# Reading a minibinder interface on beta-phosphoglucomutase

The target is beta-phosphoglucomutase from Spiroplasma.

Target sequence: MKLPKLAIFDCDGVITKTAHLHYFAWKQIALEKLGIDLDETYLDIFRGLSRIDSLKKILAAFPEIKLTKKEEQEFINLKNDYYKELIKDKNNIELLTNTVEFIKQLKKQKVLIALASTSRNSKTLLELFEIDNLFDYIVDPDDIATHKPNPEIFLNAAQHFNINPSDCWGIEDANVGVEAIKRANMFCIGIGSKSEVGNADIVFDNCDQLNLDEILNQ

Starting binder, the initial reference: MVKSKGEEEAEKKAFAKIDSKDWPEEKKKALRANFERIVEELEPEDASFYELLIAAILSPSSDPREFKDNLNAIKTLLKVARKKKKQ

Here is the predicted structure of the unmutated complex.
């Protein structure tokens, strides 16, 4: 197959491993404010979800907890405060360096690079690792009205450059993200297990296996 | 110092979670010892950090880097909680 004009990357699980930081922030604030325990299964449950959808999952699992809309927003804000503290320290975060090298290979081939993350903190993560200059566009999550699996965030990136979705690649590690890329009519590169990313057009078991020649020889 | 009642319950719950796993006894013993060592080093003052630590230990991963990253995250949260107590 041919190179794309634009490659669009998720951040969590693709560029940085931060799912554990989201989980620990949620677990801590749930214990402190609600007296409930989010066991280790929630690490996978939260994967790829927005903050709003993560809270919906928590409330669905604990129906005895009743929050007003104002209280929900306050709870989300408190979780984000803990998350911001966690991401100040590089020692809390793994950079997925093979993905960074893959991006550099694409840039050498004149492919445009975009980030499509639902997190407001993703630009901070890129700056922490001094890789923000690799990205030609970072989708502002405040410009996105609908969440994955809706394709809006990926389509936003393509629209920014006036590039047809058929000339784009999307790279994701979560089921909701793979669905979003497929609904956007883009070529989907999935990273992870078949249970999470099996609907992708090509699957790599982990970021260390991500390989440009393998994709082009498909 | 002496663990609070809440800390004792959290520790008991943590060991019960380890013991419930379909894992070799050698692995269970190693995980309990690791839990005890980390608690002694960090001296957490709140049952919530026992719950965080056991979640890190029970996370399915053979990659030692993932455990190190989880433990560093827990240390950060402990520091933040201690600062809030002093204010």
């Amino acid at each position: 197959m041919k190179l794309p004009k634009l490659a669009i990357f998720d951040c969590d699980g693709v560029i940085t491993k931060t799912a554990h930081l989201h989980y620990f922030a949620w677990k801590q604030i749930a214990l402190e404010k609600l007296g409930i325990d989010l066991d280790e299964t929630y690490l996978d449950i939260f994967r790829g979800l927005s903050r709003i959808d993560s809270l919906k999952k928590i409330l669905a699992a604990f129906p005895e907890i009743k929050l007003t809309k104002k209280e929900e927003q306050e709870f989300i804000n408190l979780k984000n405060d803990y998350y911001k503290e966690l991401i100040k320290d590089k020692n809390n975060i793994e950079l997925l360096t093979n993905t960074v090298e893959f991006i550099k290979q694409l840039k050498k081939q004149k492919v445009l690079i975009a980030l499509a993350s639902t997190s407001r903190n993703s630009k901070t993560l890129l700056e922490l690792f001094e890789i923000d200059n690799l990205f030609d566009y970072i989708v502002d999550p405040d410009d996105i009205a609908t969440h994955k699996p809706n394709p809006e965030i990926f389509l936003n990136a393509a629209q920014h450059f006036n590039i047809n979705p058929s000339d784009c690649w999307g790279i994701e590690d979560a089921n909701v993200g793979v669905e979003a890329i497929k609904r956007a009519n883009m070529f989907c590169i999935g990273i992870g297990s078949k249970s999470e990313v099996g609907n992708a057009d090509i699957v790599f078991d982990n970021c260390d296996q991500l390989n440009l020649d393998e994709i082009l020889n498909q | 110092m002496v663990k609070s009642k809440g800390e004792e319950e959290a520790e008991k719950k943590a060991f019960a979670k380890i013991d419930s796993k379909d894992w070799p006894e050698e692995k269970k013993k190693a995980l309990r010892a690791n839990f005890e060592r980390i608690v002694e080093e960090l001296e957490p003052e709140d049952a919530s950090f026992y719950e965080l630590l056991i979640a890190a230990i029970l996370s399915p991963s053979s990659d030692p880097r993932e455990f190190k990253d989880n433990l560093n995250a827990i240390k950060t949260l402990l520091k933040v909680a201690r600062k809030k107590k002093k204010q």

All structures here are computed, and each mutation's effect is inferred from the modelled interface rather than measured.

## Helix 4 and the preceding loop

Compare the binder's E66L/L77F mutant with the reference: which is predicted to bind more tightly?

Result: The reference, by far. In the binder's helix 4, E66 forms a salt bridge with target K17, and L77 rests against target F24, Y82 and L86. The mutant cannot be placed reliably. Lost charge pairing or crowding by the larger ring could each be responsible.

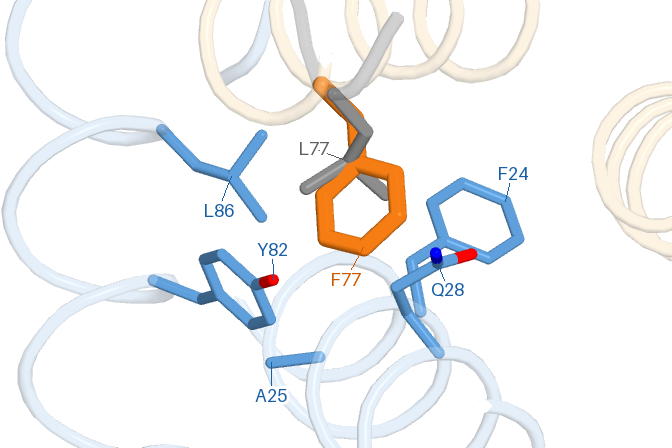
L77F near target F24, Y82 and L86, with the old side chain gray, the new one orange and target residues blue. Here and below, any dashes link polar atoms that lie close in one sampled model; only those that persist from model to model count as bonds in the text.

Is A73L/L77S expected to increase affinity?

Result: No, a large decrease is expected. Binder A73 makes a backbone hydrogen bond to target N92, while L77 covers the hydrophobic patch nearby. The mutant has no dependable binding mode. A small, polar serine would cover that patch poorly, though A73L may also contribute.

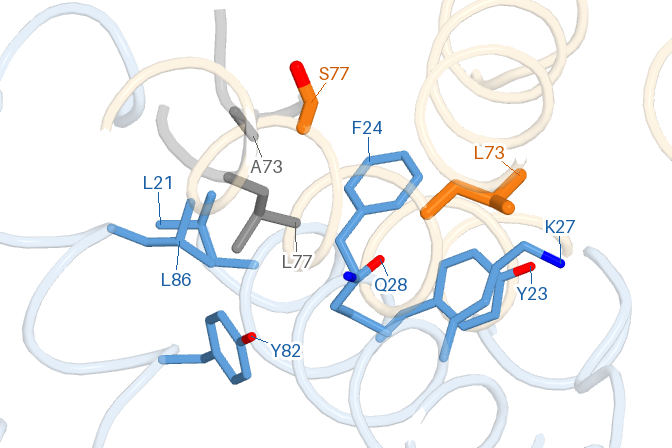
A73L and L77S laid onto the reference pose, near target L21, F24, Y82 and L86.

After S59A, does the modelled binder attach better?

Result: No, far less well. Binder S59, in a loop, only grazes target L43, yet the mutant's placement becomes uncertain. So light a contact does not explain the loss; the hydroxyl may help shape the loop.

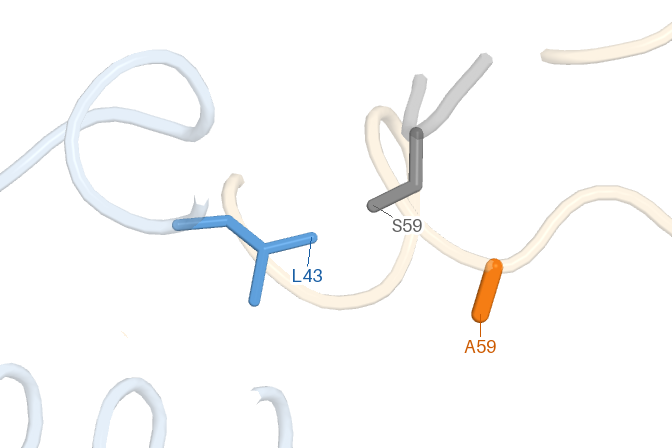
S59A laid onto the reference pose, beside target L43.

In the model, does A73V tighten or loosen the complex?

Result: It tightens it, and this mutant becomes the reference. Where alanine offered a backbone hydrogen bond to target N92, valine nestles against target L21, F24, L86 and N92. Its two extra methyl groups probably fill spare room in this largely hydrophobic hollow. Elsewhere, binder K84 gains packing against target Y82, while binder R65 loses its packing against target E94.

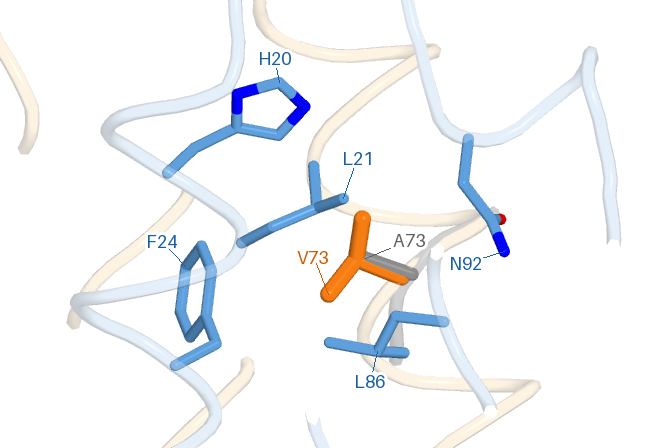
A73V among target H20, L21, F24, L86 and N92.

## Helix 3 and the charged rim

Does S48D/L58S make this a weaker binder in the prediction?

Result: Yes, much weaker. In helix 3, binder S48 brushes target Q28 and L31, and binder L58 lies against target E40. The mutant finds no clear position. Aspartate may be unwelcome near target E32, or serine may be too small to replace leucine.

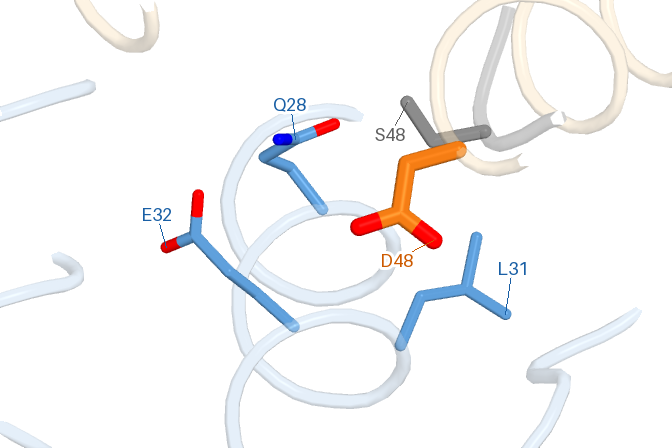
S48D near target Q28, L31 and E32.

Quick check on E51F/L52V: predicted gain, loss or wash?

Result: A large loss. Binder E51 touches target L31 and sits near the like charge of target D37; binder L52 reaches target F24, K27 and Q28. Although a possible repulsion is removed, the model cannot settle on a complex. Valine may fall short of leucine's partners, or phenylalanine may not fit.

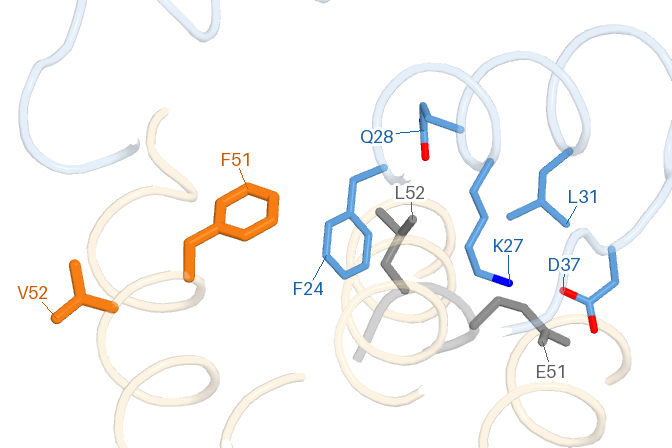
E51F and L52V laid onto the reference pose, near target F24, K27, Q28, L31 and D37.

Which is predicted to bind more tightly, the K13S/R65N mutant or the reference?

Result: The reference, by a wide margin. Binder K13, in helix 1, forms a salt bridge with target D37, and binder R65, in helix 4, forms one with target E94. Shorter, neutral side chains can make neither, which plausibly explains the mutant's uncertain docking, though their shares cannot be separated.

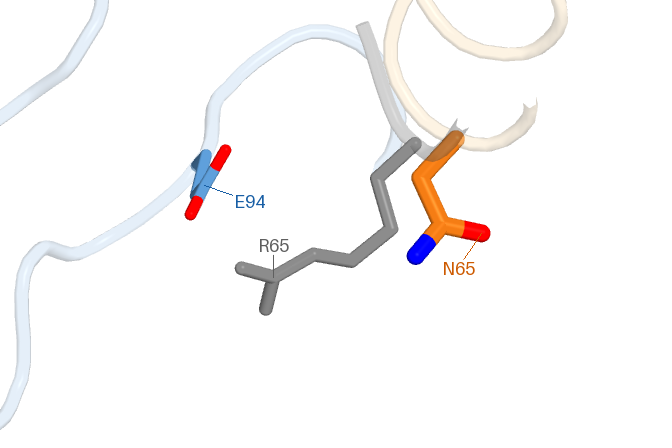
R65N beside target E94.

Is L58F/S59E expected to raise affinity?

Result: No, a steep drop is expected. Binder L58 leans on target E40, and S59 lightly touches target E40 and L43. No trustworthy arrangement emerges for the mutant. Glutamate could repel E40 or, like alanine before it, deprive the loop of a useful serine; the bulkier phenylalanine may add to the cost.

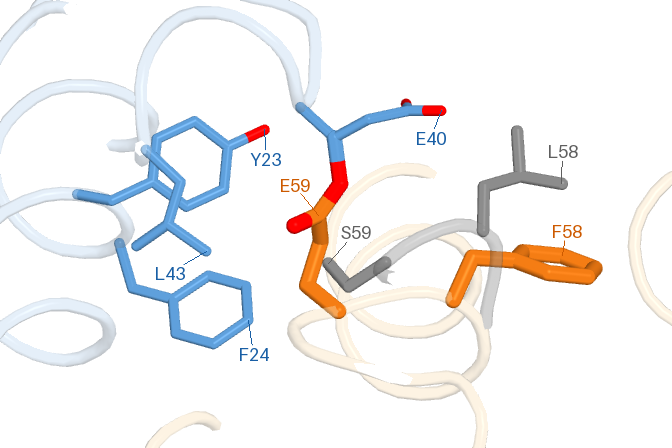
L58F and S59E near target Y23, F24, E40 and L43.

## Polar contacts and the body of helix 3

Does the modelled binder hold on better after N72F?

Result: No, far less well. Binder N72, in helix 4, hydrogen-bonds to the backbone of target N91, and the mutant lacks a reliable placement. Phenylalanine cannot make that bond and is probably too bulky or nonpolar for this target loop.

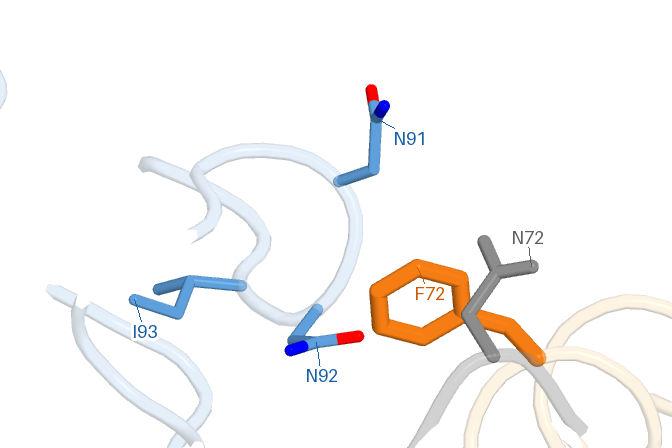
N72F laid onto the reference pose, near target N91, N92 and I93.

Does I57V tighten or loosen the computed complex?

Result: It loosens it. Neither side chain at this helix 3 position touches the target consistently, and binder A55 even gains contact with target F24. The contacts do not explain the decline; the missing methyl group may matter inside the binder.

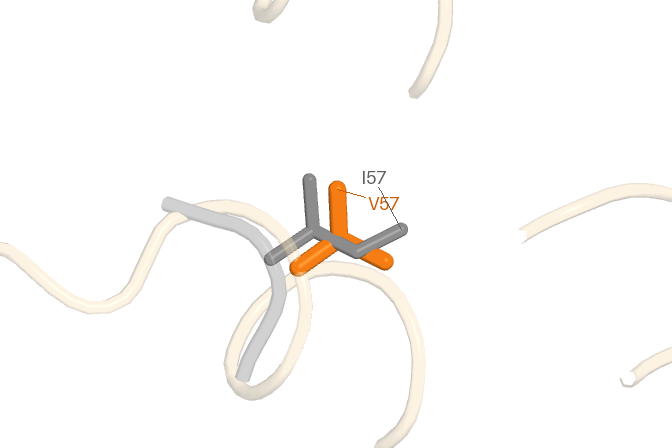
I57V, with no target residue close enough to be drawn.

Is S48Q/N72L predicted to weaken binding?

Result: Yes, greatly. Binder S48 skims target Q28 and L31, while N72 bonds to the backbone of target N91. The mutant's position is unresolved. As with N72F, a hydrophobic group replaces a hydrogen-bonding amide, a plausible cause, although the longer glutamine at 48 could also interfere.

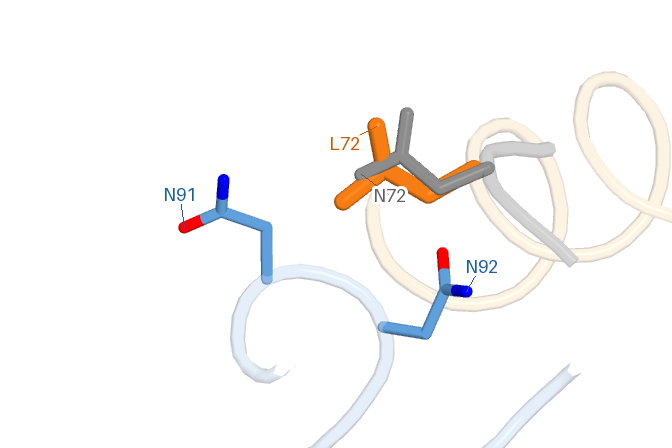
N72L beside target N91 and N92.

E66Y/D69E: gain, loss or wash in the model?

Result: A heavy loss. In this reference, binder E66 just reaches target K17, and D69 lies against target H20, close to the like-charged target E94. The mutant does not dock convincingly. Tyrosine removes a favorable charge while glutamate keeps an unfavorable one, and either change could hurt.

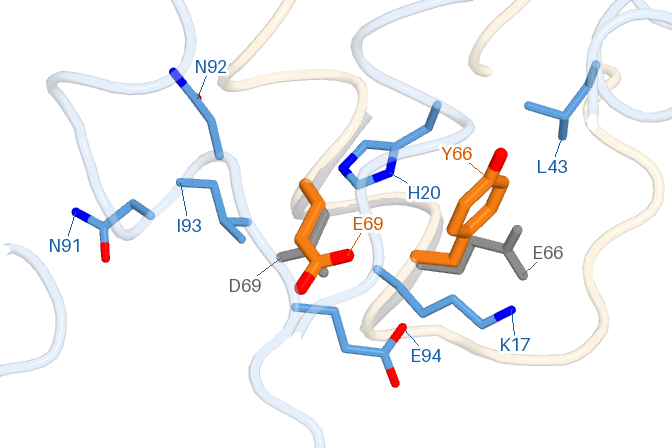
E66Y and D69E near target K17, H20, N92 and E94.

Between the A55L/N70L mutant and the reference, which has the tighter predicted binding?

Result: The reference, by far. Binder A55 sits against target Y23 and K27, and binder N70 against target H20 and F24. With two leucines, no reliable complex is modelled. There may be no room beyond alanine at 55, or position 70 may need its polar amide.

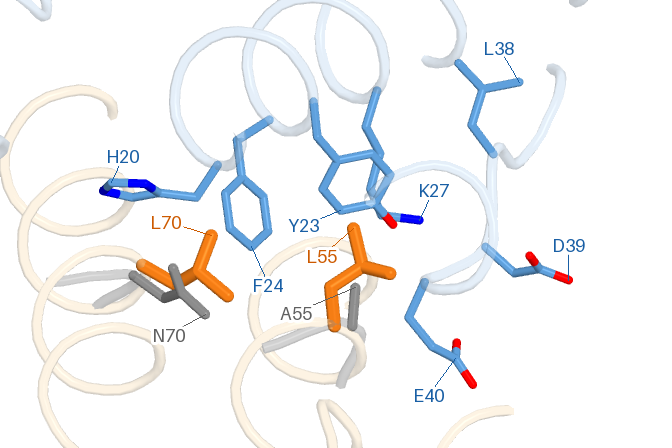
A55L and N70L laid onto the reference pose, near target H20, Y23, F24 and K27.

## Across helices 3 and 4

Is L53I/D69Q expected to increase affinity?

Result: Yes, an increase is expected, and both mutations join A73V in the reference. Binder position 53 makes no lasting target contact before or after. Q69 sheds aspartate's charge near target E94, hydrogen-bonds to target H20 and touches target H20, N92 and I93. That chemistry suggests a benefit, but D69Q is not tested alone.

Binder S48 and F49 also gain contact with target L31 and Q28, respectively, while binder D46 nears the like-charged target E32. Binder A55, L58 and N72 lose their links to target Y23, E40 and N91.

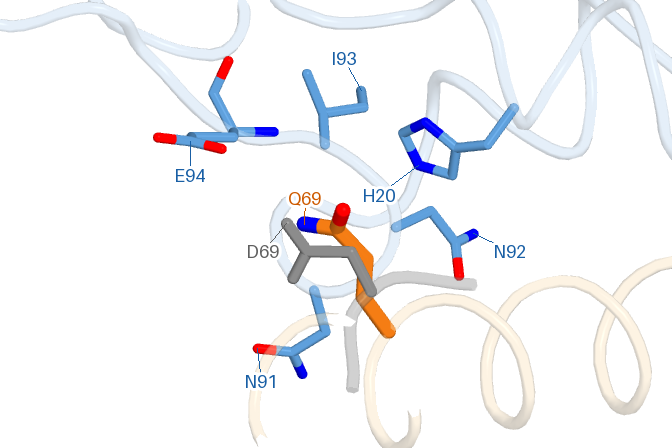
D69Q among target H20, N91, N92, I93 and E94.

After F49L/E66W, is the binder predicted to attach better?

Result: No, much less well. Binder F49, in helix 3, rests on target Q28, and E66 grazes target K17. The mutant cannot be positioned with confidence. Leucine offers less surface than phenylalanine, and tryptophan replaces a complementary charge with bulk. Every replacement of E66 so far accompanies a large loss, but always with a second mutation.

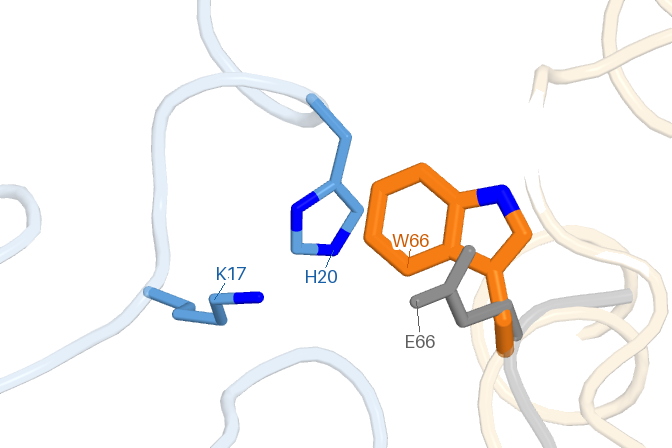
E66W near target K17 and H20.

In the model, does I54L/A81V tighten or loosen the complex?

Result: It tightens it, and both mutations enter the reference. Binder position 54 stays without a regular target contact. In helix 4, A81 grazes target Y82, whereas V81 grazes both Y82 and Q28.

Binder K21 gains a salt bridge to target E40, binder A55 and L58 regain target Y23 and E40, and binder D46 moves away from target E32. Binder Q69 loses its contacts with target H20, so that hydrogen bond seems dispensable. The helices may be seated better, but neither mutation can be credited alone.

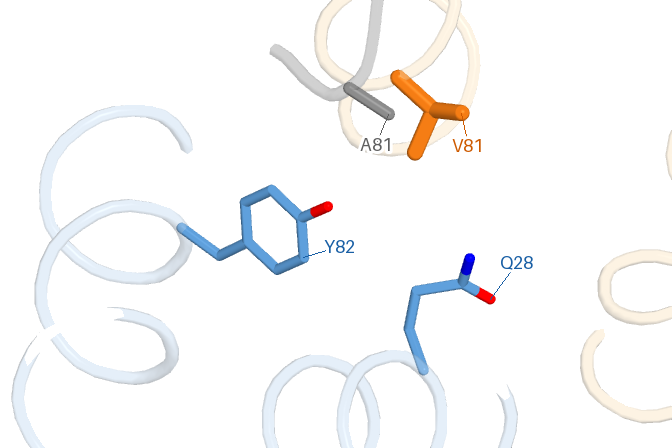
A81V beside target Q28 and Y82.

Does L58F/I74L make the predicted binding weaker?

Result: Yes, weaker. Binder F58 loses leucine's contact with target E40, while position 74 in helix 4 touches target F24 either way. Binder Q69, L77 and V81 gain contacts, but the salt bridges from binder K21 to target E40 and from binder E66 to target K17 disappear, as does binder A55's contact with target Y23. Both mutants containing F58 decline, suggesting a poor fit, though neither isolates it.

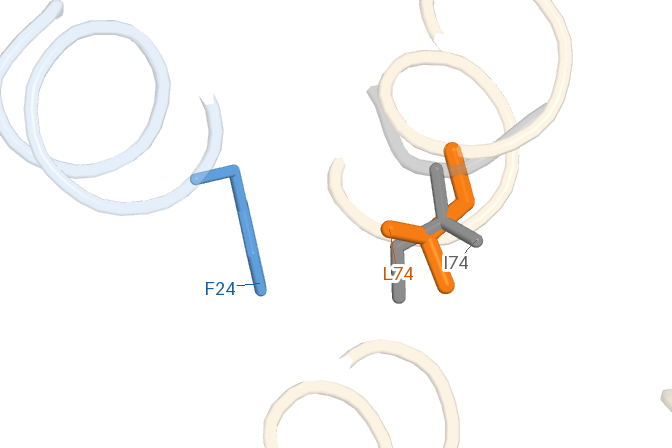
I74L beside target F24.

What is the prediction for P60M/Q69K: gain, loss or wash?

Result: A large loss. Binder P60, in the loop, brushes target L43, whereas methionine makes no persistent contact. Binder Q69 lies against target E94, and lysine turns this into a salt bridge. That favorable pairing does not explain the decline. Losing proline may make the loop too flexible, but lysine could also be at fault.

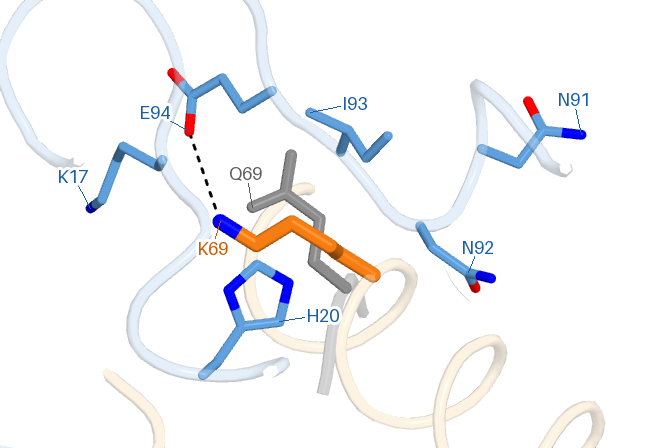
Q69K near target K17, H20, N92 and E94.

## What this target wants from a binder

The best design carries L53I, I54L, D69Q, A73V and A81V. It is predicted to bind far better than the start, with a confidently modelled interface.

Final binder: MVKSKGEEEAEKKAFAKIDSKDWPEEKKKALRANFERIVEELEPEDASFYELILAAILSPSSDPREFKQNLNVIKTLLKVVRKKKKQ

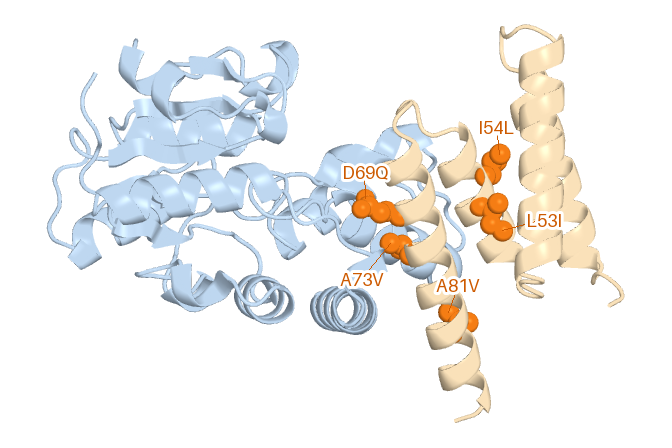
The final complex, with the target pale blue, the binder pale orange and side chains that differ from the start as orange spheres.

The predictions favor a hydrophobic face on helix 4, with binder V73, I74, L77 and V80 covering the target surface around L21, F24, Y82 and L86. Valine at 73 is the only improvement isolated by a single mutation. Helix 3 supplies binder F49, L52 and a small A55 against target Y23, F24, K27 and Q28, with binder L58 against target E40.

Around this core, they favor polar partners. Binder N72 and T76 hydrogen-bond to target N91 and N92. Binder K17 and K21 pair with the target's acidic D39/E40 region, binder R65 with target E94, and binder E66 with target K17. Neutral glutamine at binder position 69 fares better than either acid or lysine, although each change there has a companion mutation.

The predictions argue against large hydrophobic groups at binder position 72 and, less directly, at 55, 58 and 66, and against replacing L77. They also favor keeping binder I57, S59 and probably P60, whose apparent importance exceeds their contact with the target.